Interviewer: The most distinctive residue of this site is a leucine at the end of a target helix, beside a glutamate and a lysine. The target is bifunctional protein PyrR from Verrucomicrobiota: MPGNERTLLTQVQMAAGVQALAQSILTANVGAASIALIGIFTRGVPLARRVAAEIEKLGGLKVFVGTIDITQYRDDLSTFKMVPKLEGSDIAFDIDDLNVVLCDEVIYTGRSVRAALDELLNFGRPKRVQLAVLVDRCGREFPVQPDFSALKVTLAPGERVAVRFTEVDGEDACTVQTQASTR

The starting minibinder has 94 residues: GIREAHEIAKEVVLRNFADQLSKVEPGSASAQILNTIRDGTYNRLEVLEPGIENDIDKIKQVIKILRKAMETYPDMSPENRERAERAIEYLESQ

This is the structural model for those sequences.
Amino acid sequence: MPGNERTLLTQVQMAAGVQALAQSILTANVGAASIALIGIFTRGVPLARRVAAEIEKLGGLKVFVGTIDITQYRDDLSTFKMVPKLEGSDIAFDIDDLNVVLCDEVIYTGRSVRAALDELLNFGRPKRVQLAVLVDRCGREFPVQPDFSALKVTLAPGERVAVRFTEVDGEDACTVQTQASTR
Amino acid sequence: GIREAHEIAKEVVLRNFADQLSKVEPGSASAQILNTIRDGTYNRLEVLEPGIENDIDKIKQVIKILRKAMETYPDMSPENRERAERAIEYLESQ
Repeated sequence: MPGNERTLLTQVQMAAGVQALAQSILTANVGAASIALIGIFTRGVPLARRVAAEIEKLGGLKVFVGTIDITQYRDDLSTFKMVPKLEGSDIAFDIDDLNVVLCDEVIYTGRSVRAALDELLNFGRPKRVQLAVLVDRCGREFPVQPDFSALKVTLAPGERVAVRFTEVDGEDACTVQTQASTR
Repeated sequence: GIREAHEIAKEVVLRNFADQLSKVEPGSASAQILNTIRDGTYNRLEVLEPGIENDIDKIKQVIKILRKAMETYPDMSPENRERAERAIEYLESQ
């Protein structure tokens, strides 16, 4: 209700974006026997699964799929004040010496990616870690960049990208929202 | 031969995406995504080229790329589709 909303990607364009990511990942990982796609909870998970399915259709690479939950991740001294950590990460395979692609639907400041990297390293020592996003909206505050993006866009101040996937939101949609609220 | 079929695959990809791009507004999100798919697909064909005559898995991957393109873009021109189909038939016979 507050602010204006415009479509950035339709459902068909989102599917094409998934295909673009799959192709780019395959190209970058020629010669590997296998790769892991690990979705950053929440919406990085359906992205990782869709990209993995596309890679399997194209062939040439065995794909493992996992999830990382970065909810309530903390790194300061106040972590001694017990904050419940949600156990949502699911990596049921060995990532040692494996090429890993972290997947998220949107990259903005890079803060969530930094947290995901910290969590990933609790599971092992990957050979290489790459990052795939559906939308790179720019605006980094950390020195982190995706290796693969389907769409790169520069937004006006006060705008944000909202990505919805049928698996979690009941529809596929990608919109730019302008916050008109003064709260 | 196999190298010729591989070159045809690259030509099919480039022509298809030129056609698809002609149907969308330059600089749009659609154009950006189509450019990314084209570049990813073409670059994958390029990395499959070395030793392809002696690598059945690479040949199978080229076939899958061509089939995916025809499935994804049912409005591919009849001429371009025919070129893709002939290349697939040749590669499958190997």

How do they meet?

Designer: Every structure and binding verdict here is a computed prediction, not a measurement. The binder's second helix runs along the target helix bearing Gln13, Ala16, Ala20 and Gln23, and meets a loop around target Leu151. Its third helix reaches that helix-end leucine, Leu58. Each mutant is compared with the parent sequence, the best design so far.

Interviewer: Does the mutant with alanine in place of Ile37 outperform the parent sequence?

Designer: No, they are predicted to perform alike, so the parent stays. On the second helix, Ile37 rests against target Ala16 and Ala20, while alanine only grazes Ala20. New contacts elsewhere, including a hydrogen bond from binder Thr36 to the target backbone, may compensate.

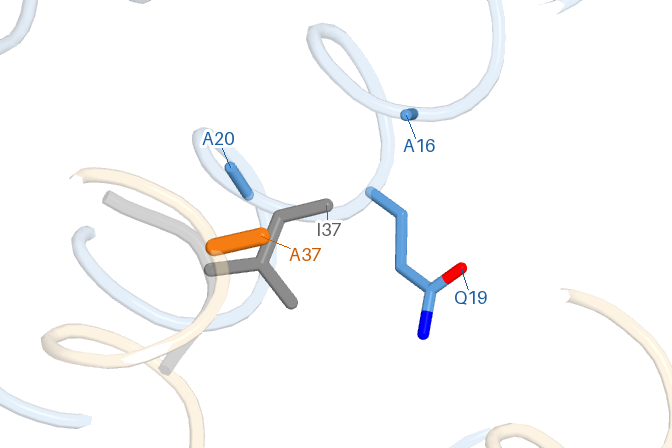
Alanine (orange) in place of Ile37 (gray), with target Ala16, Gln19 and Ala20 in blue. Throughout, dashed lines are the polar contacts of just the one model drawn; the text counts only contacts that most of the models share.

Interviewer: Do phenylalanine in place of Gln32 and tyrosine in place of Asn43 make the binder stickier?

Designer: No, far less sticky in the prediction. Gln32 lies against target Leu151 and hydrogen-bonds to the backbone of target Lys152, while Asn43 brushes target Thr27. The mutant cannot be placed reliably. Phenylalanine's side chain cannot make that bond, but either edit could be responsible.

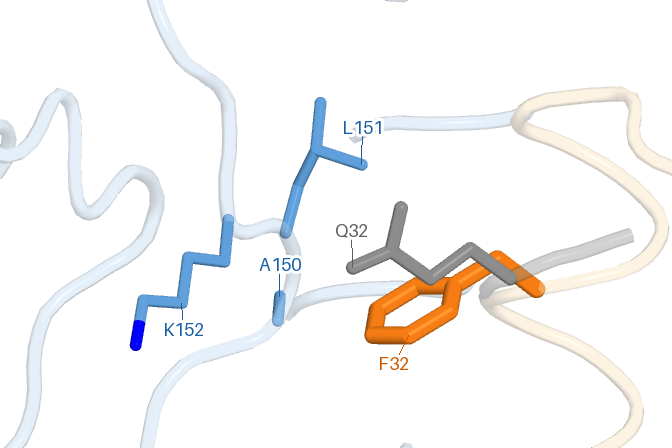
Phenylalanine in place of Gln32, with target Ala150, Leu151 and Lys152.

Interviewer: Is tyrosine in place of Thr36 an improvement?

Designer: No, a predicted regression. Thr36 sits against target Ala20. A large ring may not fit between the target's helix and loop, though the mutant's position is too uncertain to confirm that.

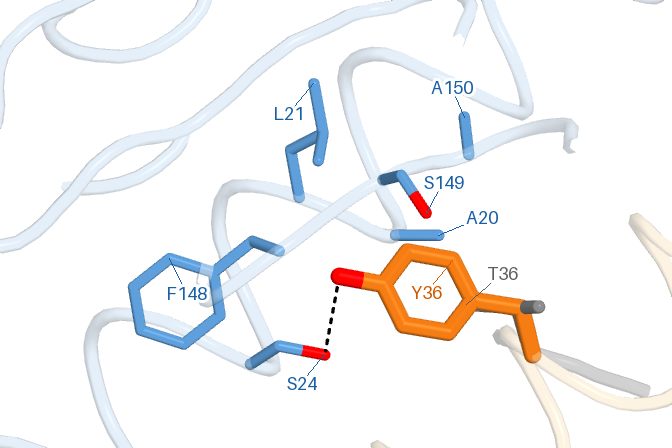
Tyrosine in place of Thr36, with target Ala20, Ser24 and Ala150.

Interviewer: Is methionine in place of Lys68 better, worse or the same?

Designer: Better, as modelled, and this mutant becomes the parent sequence. On the third helix, Lys68 touches target Leu58 and forms a salt bridge with target Glu54, but sits near the target's positive Lys57. Methionine nestles against target Gln19 and Leu58. Relief from repulsion and added packing probably outweigh the lost bridge.

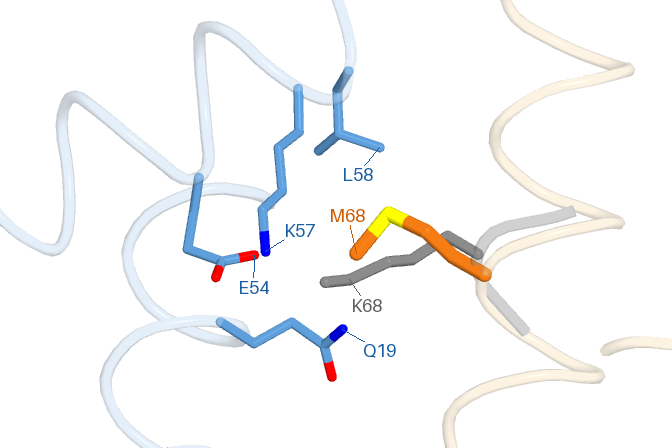
Methionine in place of Lys68, with target Gln19, Glu54, Lys57 and Leu58.

Interviewer: Take valine in place of both Ala29 and Ile33, and methionine in place of Gln61. Does that outperform the parent sequence?

Designer: No, it is predicted to underperform badly. Ala29 meets target Leu151, Ile33 fits among target Leu9, Gln13 and Ala16, and Gln61 skims the turn after target Leu58. Shortening Ile33 may leave a gap, but the edits come together and the mutant has no dependable placement.

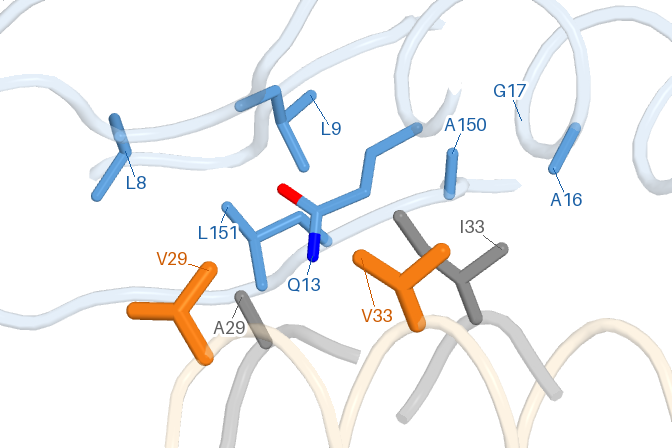
Valine in place of Ile33 and Ala29, with target Leu9, Gln13, Ala16 and Leu151.

Interviewer: Do alanine in place of Gly40 and phenylalanine in place of Tyr73 make it stickier?

Designer: Yes, far stickier by prediction, and both edits carry forward. Gly40 makes a backbone hydrogen bond to target Thr27, whereas alanine presses against target Ala20. Neither ring at binder loop position 73 holds a steady contact. Alanine plausibly adds packing and steadies the second helix, though its share of the gain is not isolated.

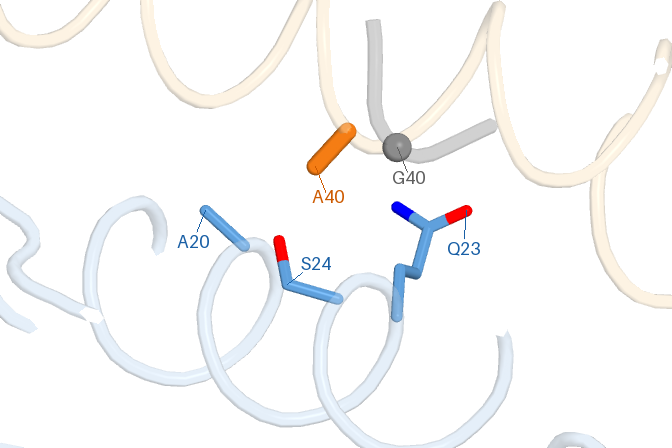
Alanine in place of Gly40, with target Ala20, Gln23 and Ser24.

Interviewer: Is tryptophan in place of Thr41, with glycine in place of Gln61, an improvement?

Designer: No, a large predicted regression. Tryptophan still touches target Gln23 but lacks threonine's hydrogen bond to it, and glycine gives up contact with target Gly59. Binder Arg44 also leaves target Gln23, Leu26 and Thr27. The ring may displace it, and glycine may loosen the third helix.

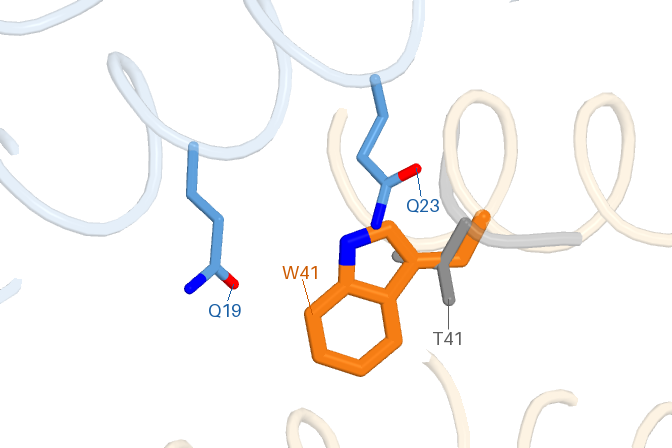
Tryptophan in place of Thr41, with target Gln19 and Gln23.

Interviewer: How does valine in place of Ile37, with phenylalanine in place of Ala40, compare?

Designer: Far worse, as computed. Valine keeps target Ala16 but loses Ala20, while phenylalanine extends from target Ala20 to Ser24. Binder Ile33 and Thr41 lose target Gln13 and Gln23 respectively, so the rigid ring may be wedging the helices apart.

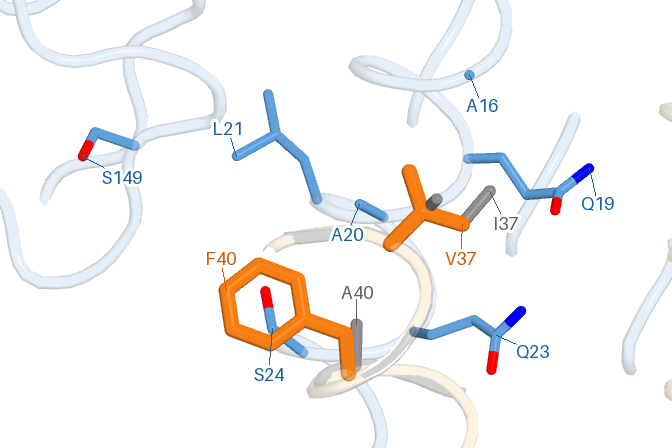
Valine in place of Ile37 and phenylalanine in place of Ala40, with target Ala16, Ala20 and Ser24.

Interviewer: Does alanine in place of Ser30 outperform the parent sequence?

Designer: No, their predicted binding is alike, and serine stays. Its hydrogen bond to target Gln13 gives way to a glancing touch, suggesting that the bond adds little, perhaps because water can satisfy both partners.

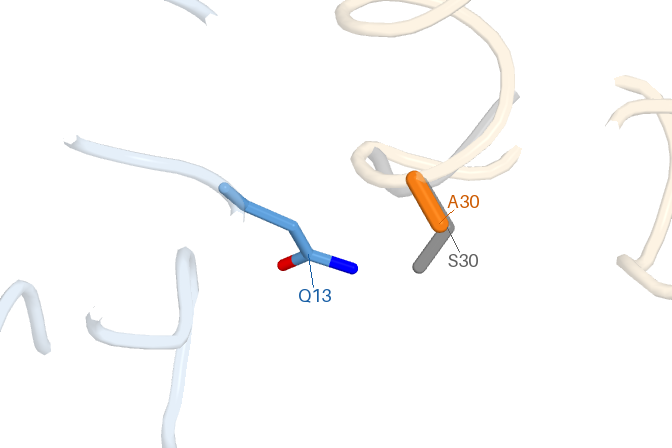
Alanine in place of Ser30, with target Gln13.

Interviewer: Does leucine in place of Ala69 make the binder stickier?

Designer: No, it is expected to be about equally sticky, and the edit is not kept. Neither side chain at this third-helix position steadily engages the target.

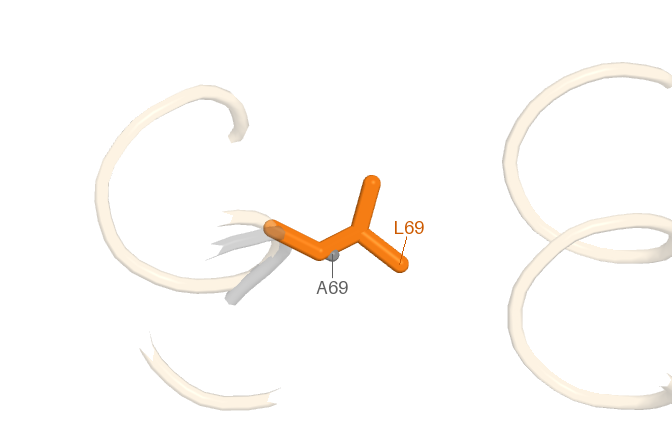
Leucine in place of Ala69, with no target residue near enough to draw.

Interviewer: Is alanine in place of both Ser30 and Ile37, with asparagine in place of Lys64, an improvement?

Designer: Yes, a predicted improvement, and all three enter the parent sequence. Lys64 simply leans on target Leu58, whereas asparagine touches target Lys57 and Leu58 and hydrogen-bonds to their backbones. The alanines sit against target Gln13 and Ala16. Each alanine alone is neutral, Ala37 in an earlier parent, so asparagine is the likeliest contributor, perhaps by capping the target helix.

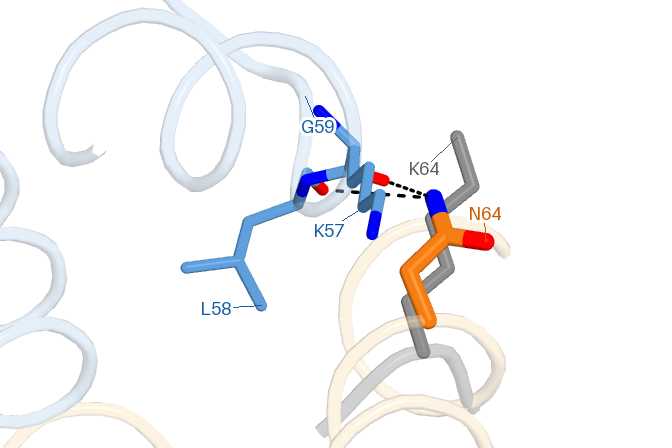
Asparagine in place of Lys64, with target Lys57, Leu58 and Gly59.

Interviewer: Is isoleucine in place of Ala37, with glutamate in place of Ala40, better, worse or the same?

Designer: Far worse in the prediction. Isoleucine adds target Gln19 and Ala20 to its contacts, while glutamate trades Ala20 for a hydrogen bond to target Ser24. Binder Ala30 and Ile33 lose target Gln13. Since earlier parents accommodate isoleucine, I suspect the cost of partly burying a charge.

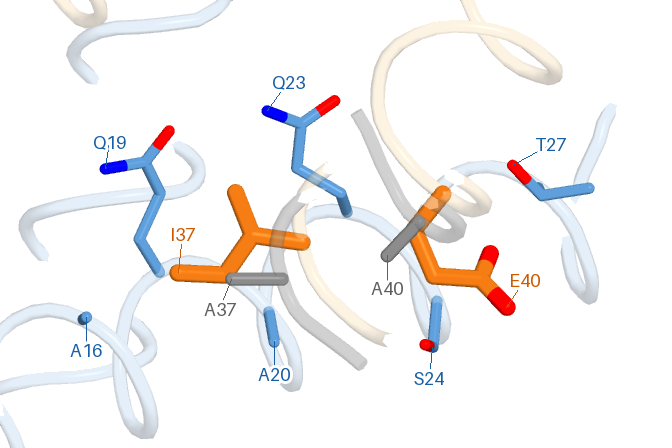
Glutamate in place of Ala40 and isoleucine in place of Ala37, with target Ala16, Ala20 and Ser24.

Interviewer: Does tyrosine in place of Thr41, with glutamate in place of Arg44, outperform the parent sequence?

Designer: No, it is predicted to underperform. Tyrosine engages target Gln19 and Gln23, which threonine now only skims. Arg44 spans target Gln23, Leu26 and Thr27; glutamate keeps Leu26 and hydrogen-bonds to Thr27, but loses Gln23. These contacts do not clearly explain the drop.

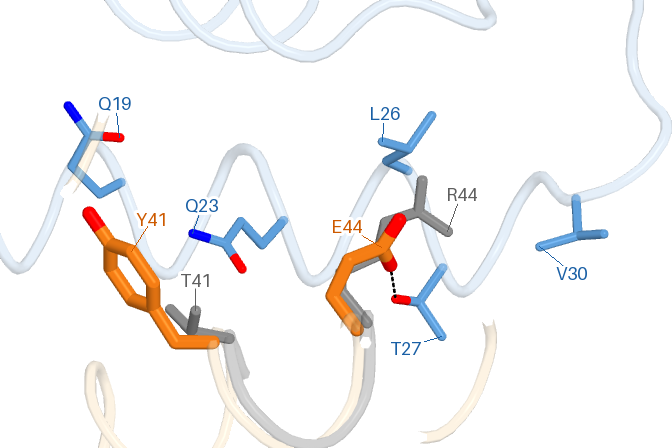
Glutamate in place of Arg44 and tyrosine in place of Thr41, with target Gln19, Gln23, Leu26 and Thr27.

Interviewer: Do methionine in place of Ala40 and leucine in place of Met68 make it stickier?

Designer: No, about equally sticky as modelled, so the parent stands. Leucine preserves the contacts with target Gln19, Glu54 and Leu58. Met40 keeps target Ala20 and reaches Ser24, suggesting that a longer side chain fits if flexible and uncharged.

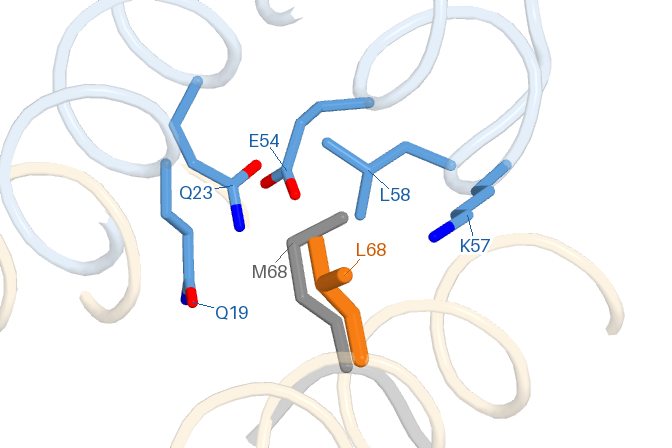
Leucine in place of Met68, with target Gln19, Glu54 and Leu58.

Interviewer: Is serine in place of Asn43, with tryptophan in place of Thr72, an improvement?

Designer: No, a computed regression. Serine, like asparagine, hardly reaches target Thr27. Thr72, on the third helix, touches target Ala15 and hydrogen-bonds to Gln19. Tryptophan covers both and target Ala16 but forfeits the bond, so that loss or its bulk may be the cause.

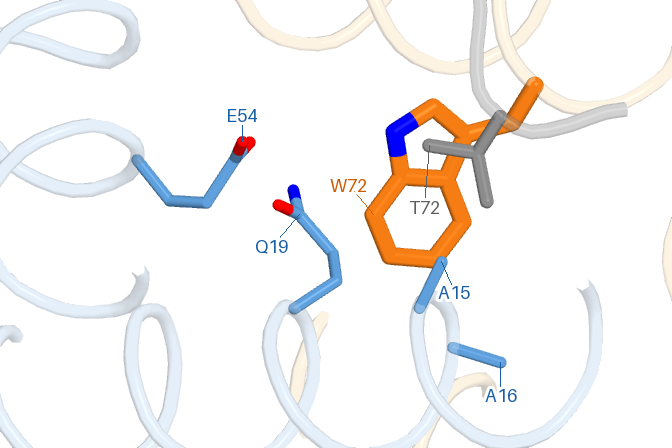
Tryptophan in place of Thr72, with target Ala15, Ala16 and Gln19.

Interviewer: Is aspartate in place of Ala30, with lysine in place of Met68, better, worse or the same?

Designer: Far worse, by prediction. Aspartate still meets target Gln13. Lysine regains the salt bridge with target Glu54, but loses target Leu58 and again approaches Lys57. That fits the earlier preference for methionine, though aspartate may add its own cost.

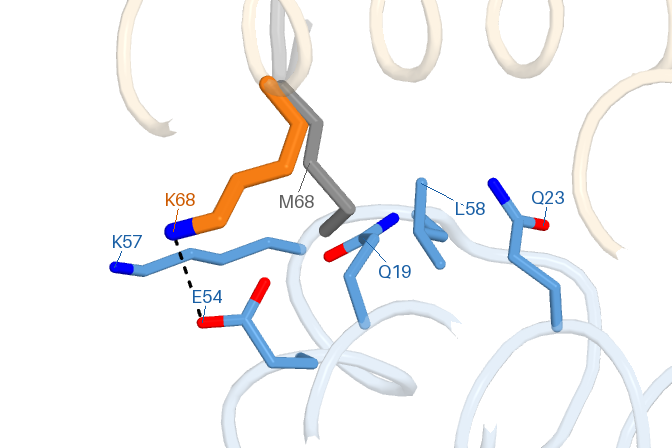
Lysine in place of Met68, with target Glu54, Lys57 and Leu58.

Interviewer: Which design ranks highest overall?

Designer: The one carrying Ala30, Ala37, Ala40, Asn64, Met68 and Phe73, with a confidently modelled interface and far better predicted binding than the start. Its sequence is: GIREAHEIAKEVVLRNFADQLSKVEPGSAAAQILNTARDATYNRLEVLEPGIENDIDKIKQVINILRMAMETFPDMSPENRERAERAIEYLESQ

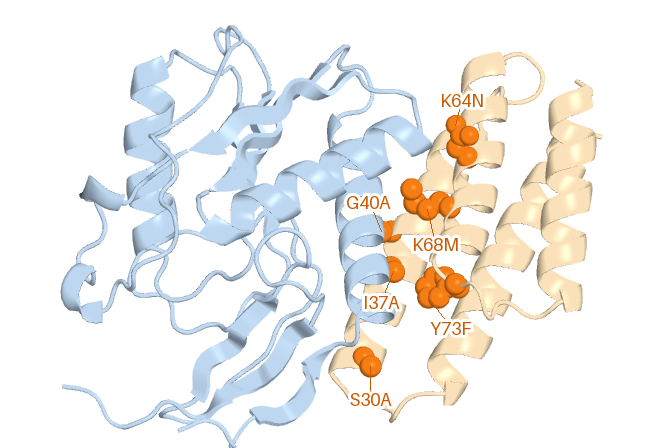
The final complex, with the target pale blue, the binder pale orange and side chains that differ from the start as orange spheres.

Interviewer: What does this target want from a binder?

Designer: The predictions favor compact, uncharged side chains, such as Ala37 and Ala40, facing target Ala16 and Ala20. They favor keeping Gln32 bonded to the target's loop backbone, Ile33 against target Leu9, a small Thr36, and the long Arg44 across target Gln23, Leu26 and Thr27, though much of that evidence comes from combined edits.

On the third helix, they favor methionine or leucine at 68 against target Leu58, Asn64 bonding to the nearby target backbone, and Thr72 bonding to target Gln19. They disfavor lysine at 68 and tyrosine at 36. With less certainty, they also advise against glutamate at binder positions 40 and 44, and aromatic rings at 32, 40, 41 and 72.